# Mutating a minibinder against a LexA family protein

The target is a LexA family protein from Enterobacteriaceae, possibly a single domain of it, and the binder is a 65-residue minibinder. All structures and binding outcomes here are computer predictions, not measurements.

Target sequence: RREVSALTDARKTLAYDFFRILRAPHEYVVRNRPSTFFVRAAGLSMINAGINDGAILVVDRSLTARHGSIVVALVDGEFTVKILHTYPELLLMPSNPAYKPIRVNPESLEIWGVVTFALNQFSHVHAR

Starting binder: QNIRIYEDKERGLFEIIAYNERTGDLLTLYIPVPSGPAFERLSEEEKRPYRERREMVLRLRRRLQ

Predicted starting complex, target first:
């Protein structure tokens, strides 16, 4: 009940506060506002690329994905954040040995944007 | 099914909550899509990427039918 209200407020507050935070001393991470969106990633599949569980990703749609880009992609009806490999074959690569590469059909791969920054939050930052 | 889309028209924002069954990862996409009078005052060049972004989300929503 309080959590449902907080969730509604969090959606509005997160978008609003996120823009305010990015406009403060670190505005350099949002280089082109019309091409930028954000992703909160909960999971471990990219941990070795420096994307911790719960990281906020800055995603730029104006960039062309190429081999080695970290992308937000929709493949076979599921979103994922992975490293794009275009050679020797089309793969979405995790950055964690516990996870398997995803082989993709080019016609089923929809790249939503290229990840440019990850904002990791360490739990002690919000400790009371 | 594994993707839910919420639109906050007041803030001009889509929120896409996507669970990946393969990895157990949860992605929440926050996609600004402004509208209204302030948006309409933008140049066509400034509007285009927001329109494209909106269409991308709406196309996804249609496919989830």
């Amino acid at each position: 009940r309080r959590e449902v209200s907080a969730l509604t407020d969090a959606r509005k507050t997160l978008a609003y506060d996120f823009f305010r935070i990015l406009r403060a001393p670190h505005e350099y991470v949002v280089r082109n506002r019309p091409s930028t969106f954000f992703v909160r990633a909960a999971g471990l599949s990219m941990i070795n690329a420096g994307i911790n569980d719960g990281a906020i990703l800055v995603v730029d749609r104006s960039l062309t994905a190429r081999h080695g880009s970290i992308v937000v992609a929709l493949v076979d009806g599921e979103f994922t954040v992975k490293i794009l490999h275009t050679y020797p074959e089309l793969l979405l690569m995790p950055s964690n040995p516990a996870y398997k590469p995803i082989r993709v059909n080019p016609e089923s791969l929809e790249i939503w944007g290229v990840v440019t920054f990850a904002l990791n939050q360490f739990s002690h930052v919000h400790a009371r | 099914q594994n993707i839910r889309i919420y639109e906050d028209k007041e803030r001009g924002l889509f929120e896409i909550i996507a669970y990946n069954e393969r990895t157990g990862d949860l992605l929440t996409l926050y996609i600004p899509v402004p509208s209204g009078p302030a948006f309409e005052r933008l140049s066509e060049e400034e509007k285009r990427p927001y329109r494209e972004r909106r269409e991308m989300v709406l196309r996804l929503r249609r496919r989830l039918q």

The starting binder lays its third strand alongside a target strand, with Leu26, Thr28 and Tyr30 making backbone hydrogen bonds to the target's Ala42, Arg40 and Phe38, respectively. The intervening binder side chains, Leu27, Leu29 and Ile31, cover a hydrophobic patch that includes the target's Phe37, Val39, Phe79 and Trp112. The binder's second strand and second helix also reach this patch. On one side, the binder loop from Glu21 to Thr23 lies near the target's Glu78, Tyr99 and Ile102. On the other, the second helix meets the target loop around Pro34.

Each step mutates the running best, initially this starting design, and is compared with it.

Step 1. The mutations are alanine 18 to isoleucine, tyrosine 30 to phenylalanine and leucine 60 to valine, and their predicted effect is affinity-reducing. Binder positions 18 and 60 still touch the target's Phe79, and position 30 stays paired with its Phe38. Elsewhere, the binder gains contacts through Gln1, but Asn20 and Asp25 lose hydrogen bonds and Arg22 leaves the target's Ile102. Resizing side chains over the patch may shift the fit, though no single mutation can be blamed.

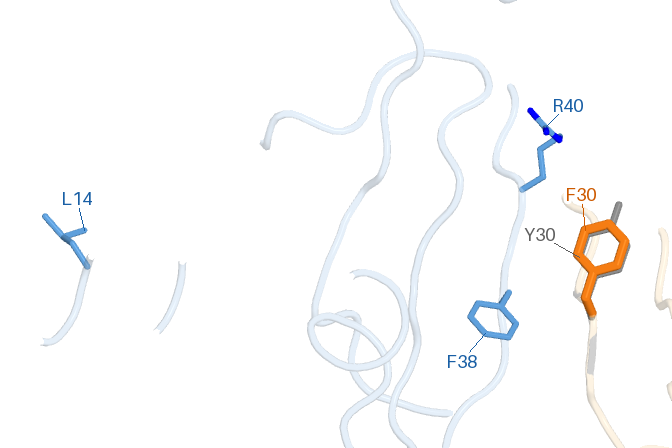
Tyrosine 30 to phenylalanine near the target's Leu14, Phe38 and Arg40, with the old side chain gray, the new one orange and target residues blue. Throughout, dashed lines are the polar contacts of just the one model drawn; some don't hold up in repeat predictions, and the text doesn't count them.

Step 2. For glutamate 15 to proline, predicted binding is lower. Neither residue has a lasting contact with the target, although the binder's Arg53 loses its hydrogen bond to the backbone of the target's Arg33. Proline lacks a backbone NH and suits strands poorly, so it may distort the binder's second strand.

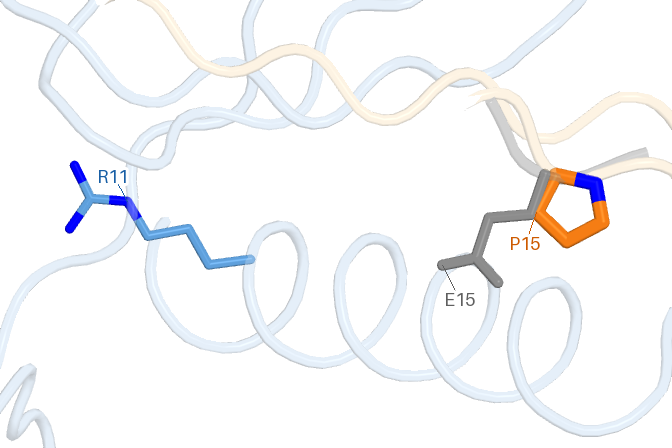
Glutamate 15 to proline, with the target's Arg11.

Step 3. Assuming the binder acquires threonine 23 to isoleucine, isoleucine 31 to threonine and leucine 60 to glutamine, the modelled complex is far less stable, and the binder cannot be placed reliably. Thr23 originally touches the target's Tyr99, Ile31 its Phe37 and Trp112, and Leu60 its Phe79 and Trp112. Putting polar groups against these aromatic rings is a plausible cause, but the mutations are not tested separately.

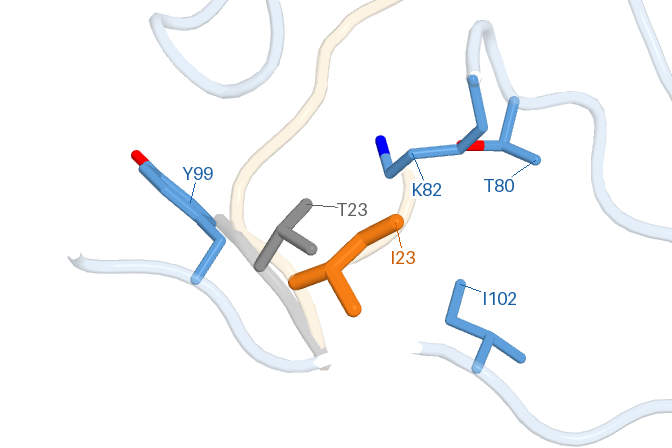
Threonine 23 to isoleucine, with the target's Thr80, Lys82, Tyr99 and Ile102.

Step 4. When glutamate 15 to glutamine is introduced, the predicted complex is about as tight as before. The position still makes no persistent target contact. Losing the charge seems harmless, which suggests that proline's cost here comes from its backbone geometry. The starting design remains the running best.

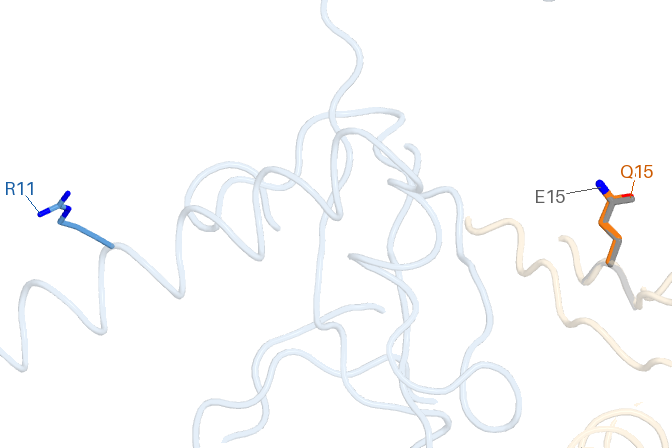
Glutamate 15 to glutamine, with the target's Arg11.

Step 5. Threonine 23 to aspartate in the binder is expected to raise affinity. Like threonine, aspartate rests against the target's Tyr99, but it also forms a salt bridge with the target's Lys82. Giving that positive charge a partner while preserving the existing contact probably accounts for the gain. This design becomes the running best.

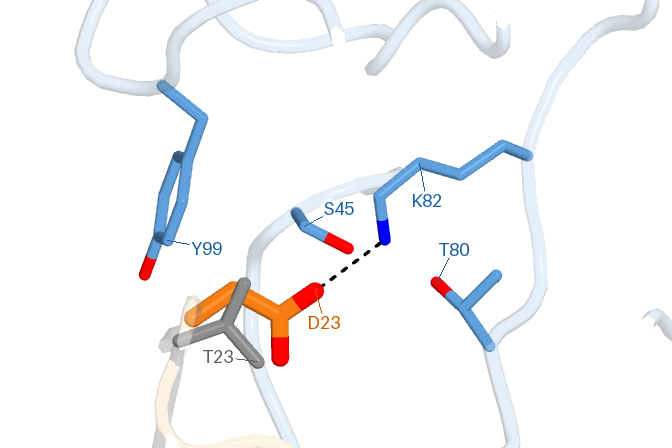
Threonine 23 to aspartate, with the target's Ser45, Thr80, Lys82 and Tyr99.

Step 6. Valine 57 to tyrosine is predicted to be affinity-reducing. The valine, in the binder's second helix, only grazes the target's Trp112, and tyrosine finds no stable contact. The binder's Ile16 gains the target's Phe79, but Ile31 loses the target's Trp112 and Arg53 loses its bond to the target's Arg33. The large ring may disturb how the helix sits against the binder's sheet.

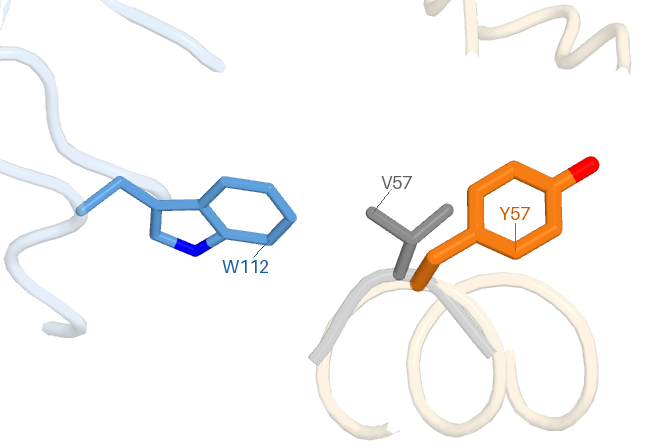
Valine 57 to tyrosine, with the target's Trp112.

Step 7. For isoleucine 16 to valine, tyrosine 19 to valine and threonine 28 to glutamate, computed binding is much lower, with no dependable binding arrangement. Beforehand, Ile16 touches the target's Trp112, Tyr19 brushes its Glu78, and Thr28 pairs with its Arg40 backbone. Valine offers less hydrophobic surface, and glutamate favors strands less than threonine does. Either could matter, and the step cannot separate them.

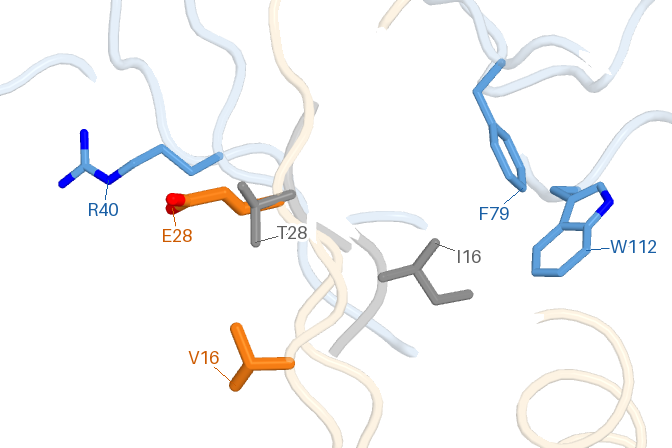
Threonine 28 to glutamate and isoleucine 16 to valine, with the target's Arg40, Phe79 and Trp112.

Step 8. If the binder acquires leucine 29 to lysine, the complex is predicted to be far less stable, and its geometry becomes uncertain. Leu29 sits amid the target's Phe37, Val39, Phe79 and Trp112. A lysine there would have to shed water from its charged tip among nonpolar neighbors, a likely reason for so large a loss.

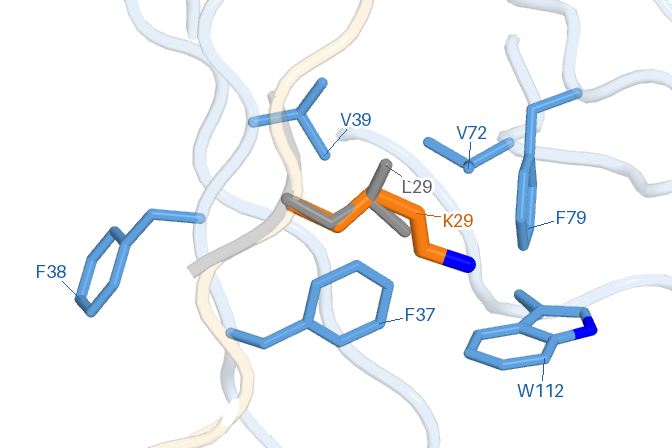
Leucine 29 to lysine, overlaid on the earlier design's pose, with the target's Phe37, Val39, Val72, Phe79 and Trp112.

Step 9. When asparagine 20 to tyrosine is introduced, the modelled complex is much weaker and has no well-defined structure. Asn20 lies against the target's Glu78 and hydrogen-bonds to the backbone of its Phe79. Tyrosine probably cannot reproduce that short polar link, and its ring may crowd the target strand.

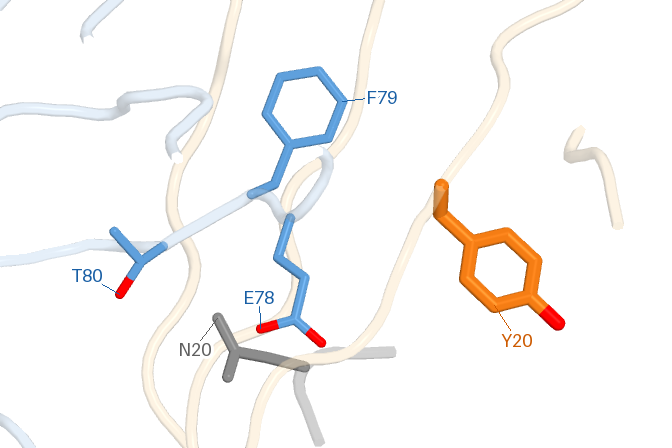
Asparagine 20 to tyrosine, overlaid on the earlier design's pose, with the target's Glu78, Phe79 and Thr80.

Step 10. Leucine 26 to glutamate is expected to leave affinity essentially intact. Both residues hydrogen-bond to the target's Ala42 backbone to backbone, which probably explains why so different a side chain is tolerated. Neighboring side chains in a strand point opposite ways, so position 26 faces away from the patch that the binder's Leu27 covers. The mutation is not carried forward.

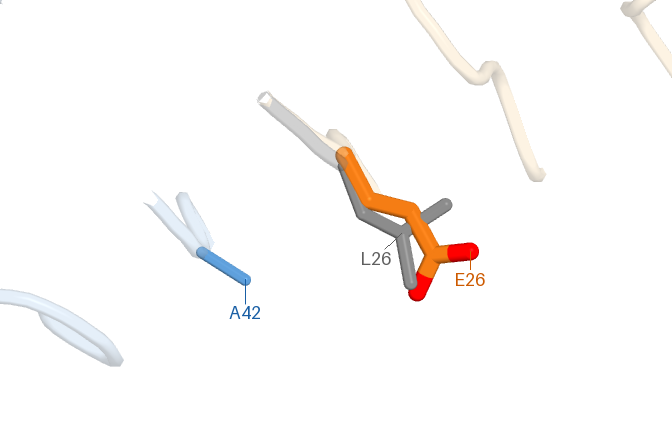
Leucine 26 to glutamate, with the target's Ala42.

Step 11. Arginine 22 to glutamine is predicted to be roughly affinity-neutral. Arginine leans on the target's Ile102, whereas glutamine just skims its Glu78. Neither the positive charge nor the Ile102 contact appears essential at this loop position. The running best keeps its arginine.

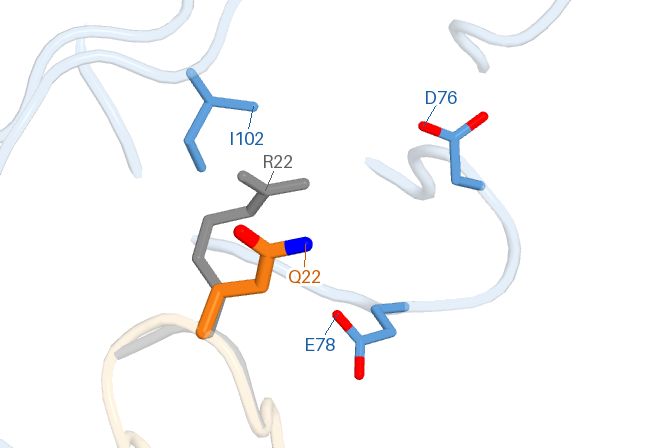
Arginine 22 to glutamine, with the target's Asp76, Glu78 and Ile102.

Step 12. For aspartate 23 to asparagine, methionine 56 to isoleucine and valine 57 to aspartate, predicted binding is far lower. Asn23 retains the target's Tyr99 but forfeits the salt bridge to its Lys82. Ile56 keeps methionine's contacts with the target's Arg61 and Trp112, while Asp57 lacks valine's light touch on that tryptophan. The binder's Ile31 also loses Trp112, and Glu21 loses a backbone hydrogen bond to the target's Glu78. The missing salt bridge and a new charge beside the hydrophobic patch may both contribute.

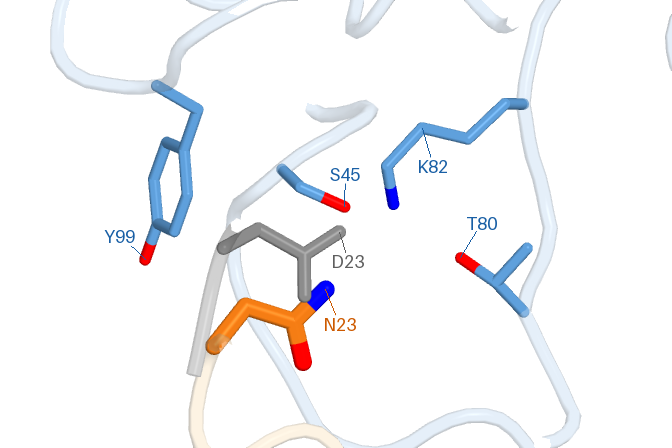
Aspartate 23 to asparagine, with the target's Ser45, Thr80, Lys82 and Tyr99.

Step 13. Assuming the binder acquires isoleucine 31 to proline, the computed complex is much less stable, with no trustworthy placement of the binder. Ile31 lies across the target's Phe37 and Trp112, near the end of the paired strand. Proline would cover less of these rings, and just ahead of the binder's Pro32 it could bend the strand out of line.

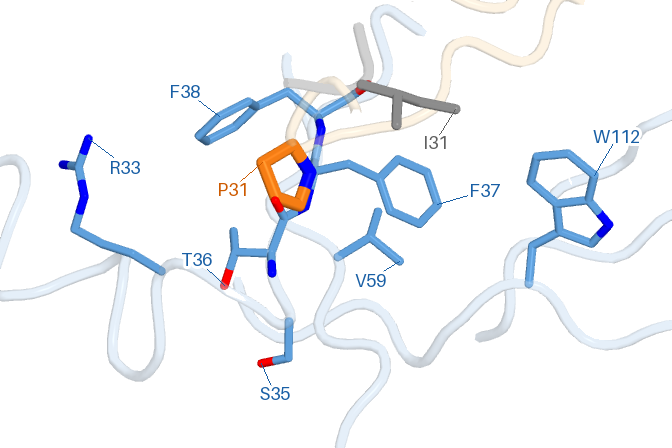
Isoleucine 31 to proline, overlaid on the earlier design's pose, with target residues including Thr36, Phe37, Phe38 and Trp112.

Step 14. When arginine 53 to glutamine is introduced, the predicted complex is tighter. Arginine bonds to the backbone of the target's Arg33, Pro34 and Thr36, whereas glutamine lies against the target's Arg61 and hydrogen-bonds to it. The binder's Pro49 also gains a backbone bond to that Arg61, and Glu46 reaches the target's Pro34. A shorter, neutral side chain may let the helix settle against this positively charged region. The gain also suggests that the lost Arg53 bond is not what costs steps 2 and 6. This design becomes the running best.

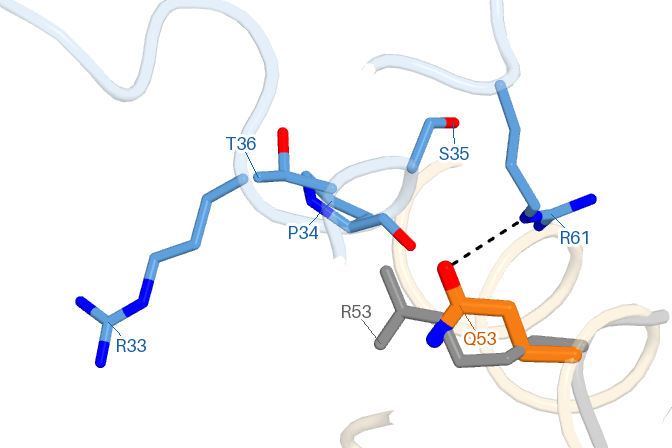
Arginine 53 to glutamine, with the target's Arg33, Pro34, Thr36 and Arg61.

Step 15. Isoleucine 16 to leucine is expected to leave affinity about where it is. Leucine keeps the contact with the target's Trp112 and adds its Phe79, without a clear benefit. These equally sized hydrophobic residues seem interchangeable here, and the running best keeps isoleucine.

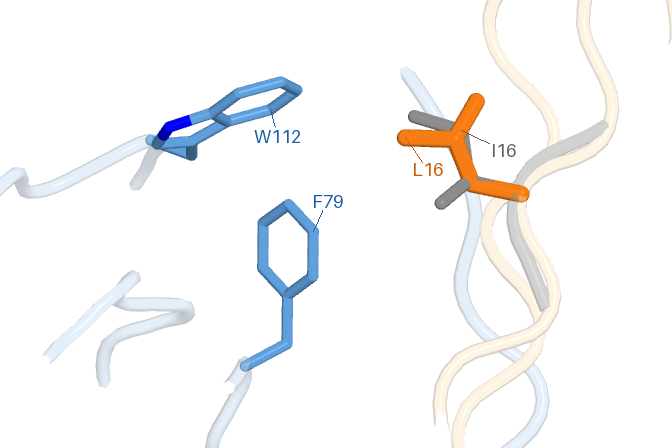
Isoleucine 16 to leucine, with the target's Phe79 and Trp112.

Step 16. Together, asparagine 20 to leucine, tyrosine 50 to methionine and glutamine 53 to aspartate are predicted to be strongly affinity-reducing, leaving the binder's position unresolved. Leucine's side chain cannot replace Asn20's hydrogen bond to the target's Phe79, which echoes step 9. Tyr50's contact with the target's Pro34 and Gln53's bond to its Arg61 are also at stake, so the cause remains open.

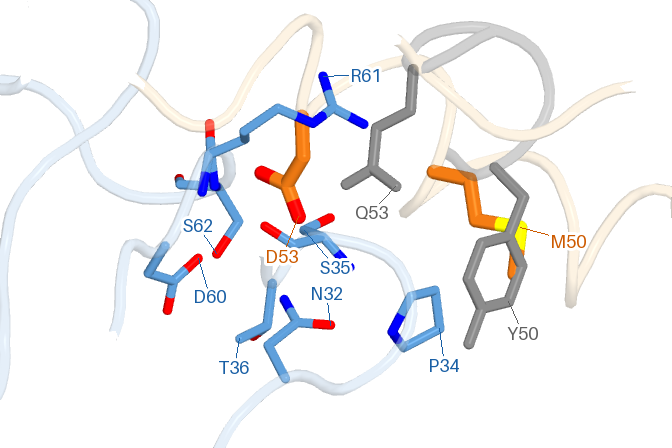
Glutamine 53 to aspartate and tyrosine 50 to methionine, overlaid on the earlier design's pose, with target residues including Pro34, Asp60 and Arg61.

Step 17. For aspartate 25 to glutamate, leucine 29 to phenylalanine and arginine 41 to alanine, predicted binding is higher. Glu25 keeps aspartate's hydrogen bond to the target's Ser45 and its salt bridge to Lys82, while also touching the target's Gly43 and bonding to the backbone of Leu44 and Ser45. Phe29 retains leucine's partners and reaches the target's Val72. Position 41, in the binder's first helix, stays clear of the target. Longer polar reach and a better-filled hydrophobic patch are both plausible causes, but neither is isolated. This design becomes the running best.

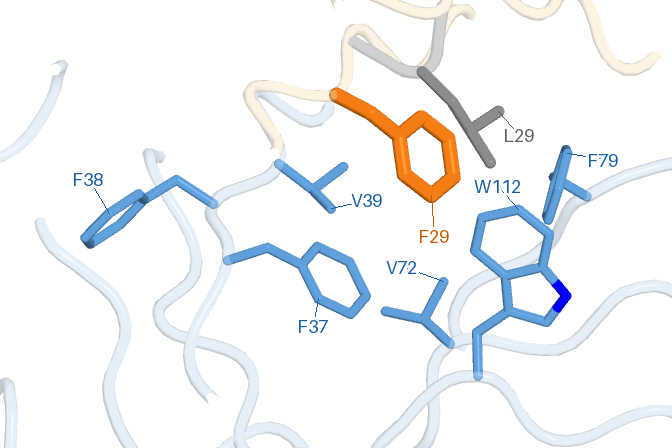
Leucine 29 to phenylalanine, with the target's Phe37, Val39, Val72, Phe79 and Trp112.

The step 17 design is the best overall, with a confidently modelled interface and much stronger predicted binding than the start. It carries threonine 23 to aspartate, aspartate 25 to glutamate, leucine 29 to phenylalanine, arginine 41 to alanine and arginine 53 to glutamine.

Final binder: QNIRIYEDKERGLFEIIAYNERDGELLTFYIPVPSGPAFEALSEEEKRPYREQREMVLRLRRRLQ

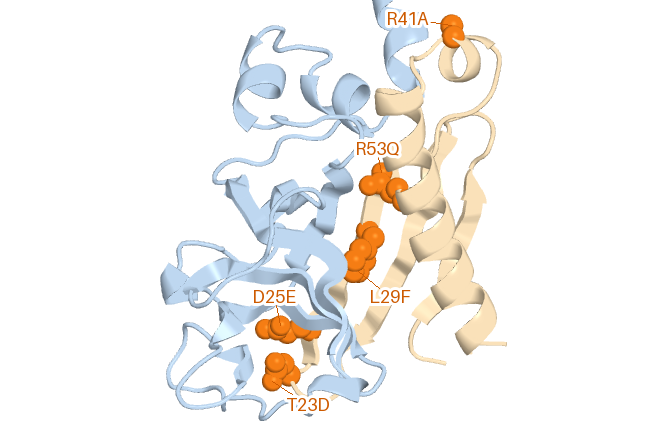
The final complex, with the target pale blue, the binder pale orange and side chains that differ from the start as orange spheres.

For this target, the predictions favor a binder strand that pairs with the target's Phe38 to Ala42 and covers its Phe37, Val39, Phe79 and Trp112 with hydrophobic side chains. Binder positions 27, 29 and 31 carry this core, supported by 16, 18, 56 and 60. The best design has phenylalanine at 29, and either isoleucine or leucine suits 16.

Around the core, the predictions favor well-placed polar groups on the binder: asparagine at 20 for the target's Phe79 backbone, acidic residues at 23 and 25 for its Lys82 and Ser45, and glutamine at 53 for its Arg61. Binder positions 15, 22 and 26 tolerate the polar replacements tried. The changes to avoid are a buried charge at 29, proline in the strands at 15 or 31, a bulky ring at 20 or 57 and, less certainly, polar side chains at 31, 57 or 60.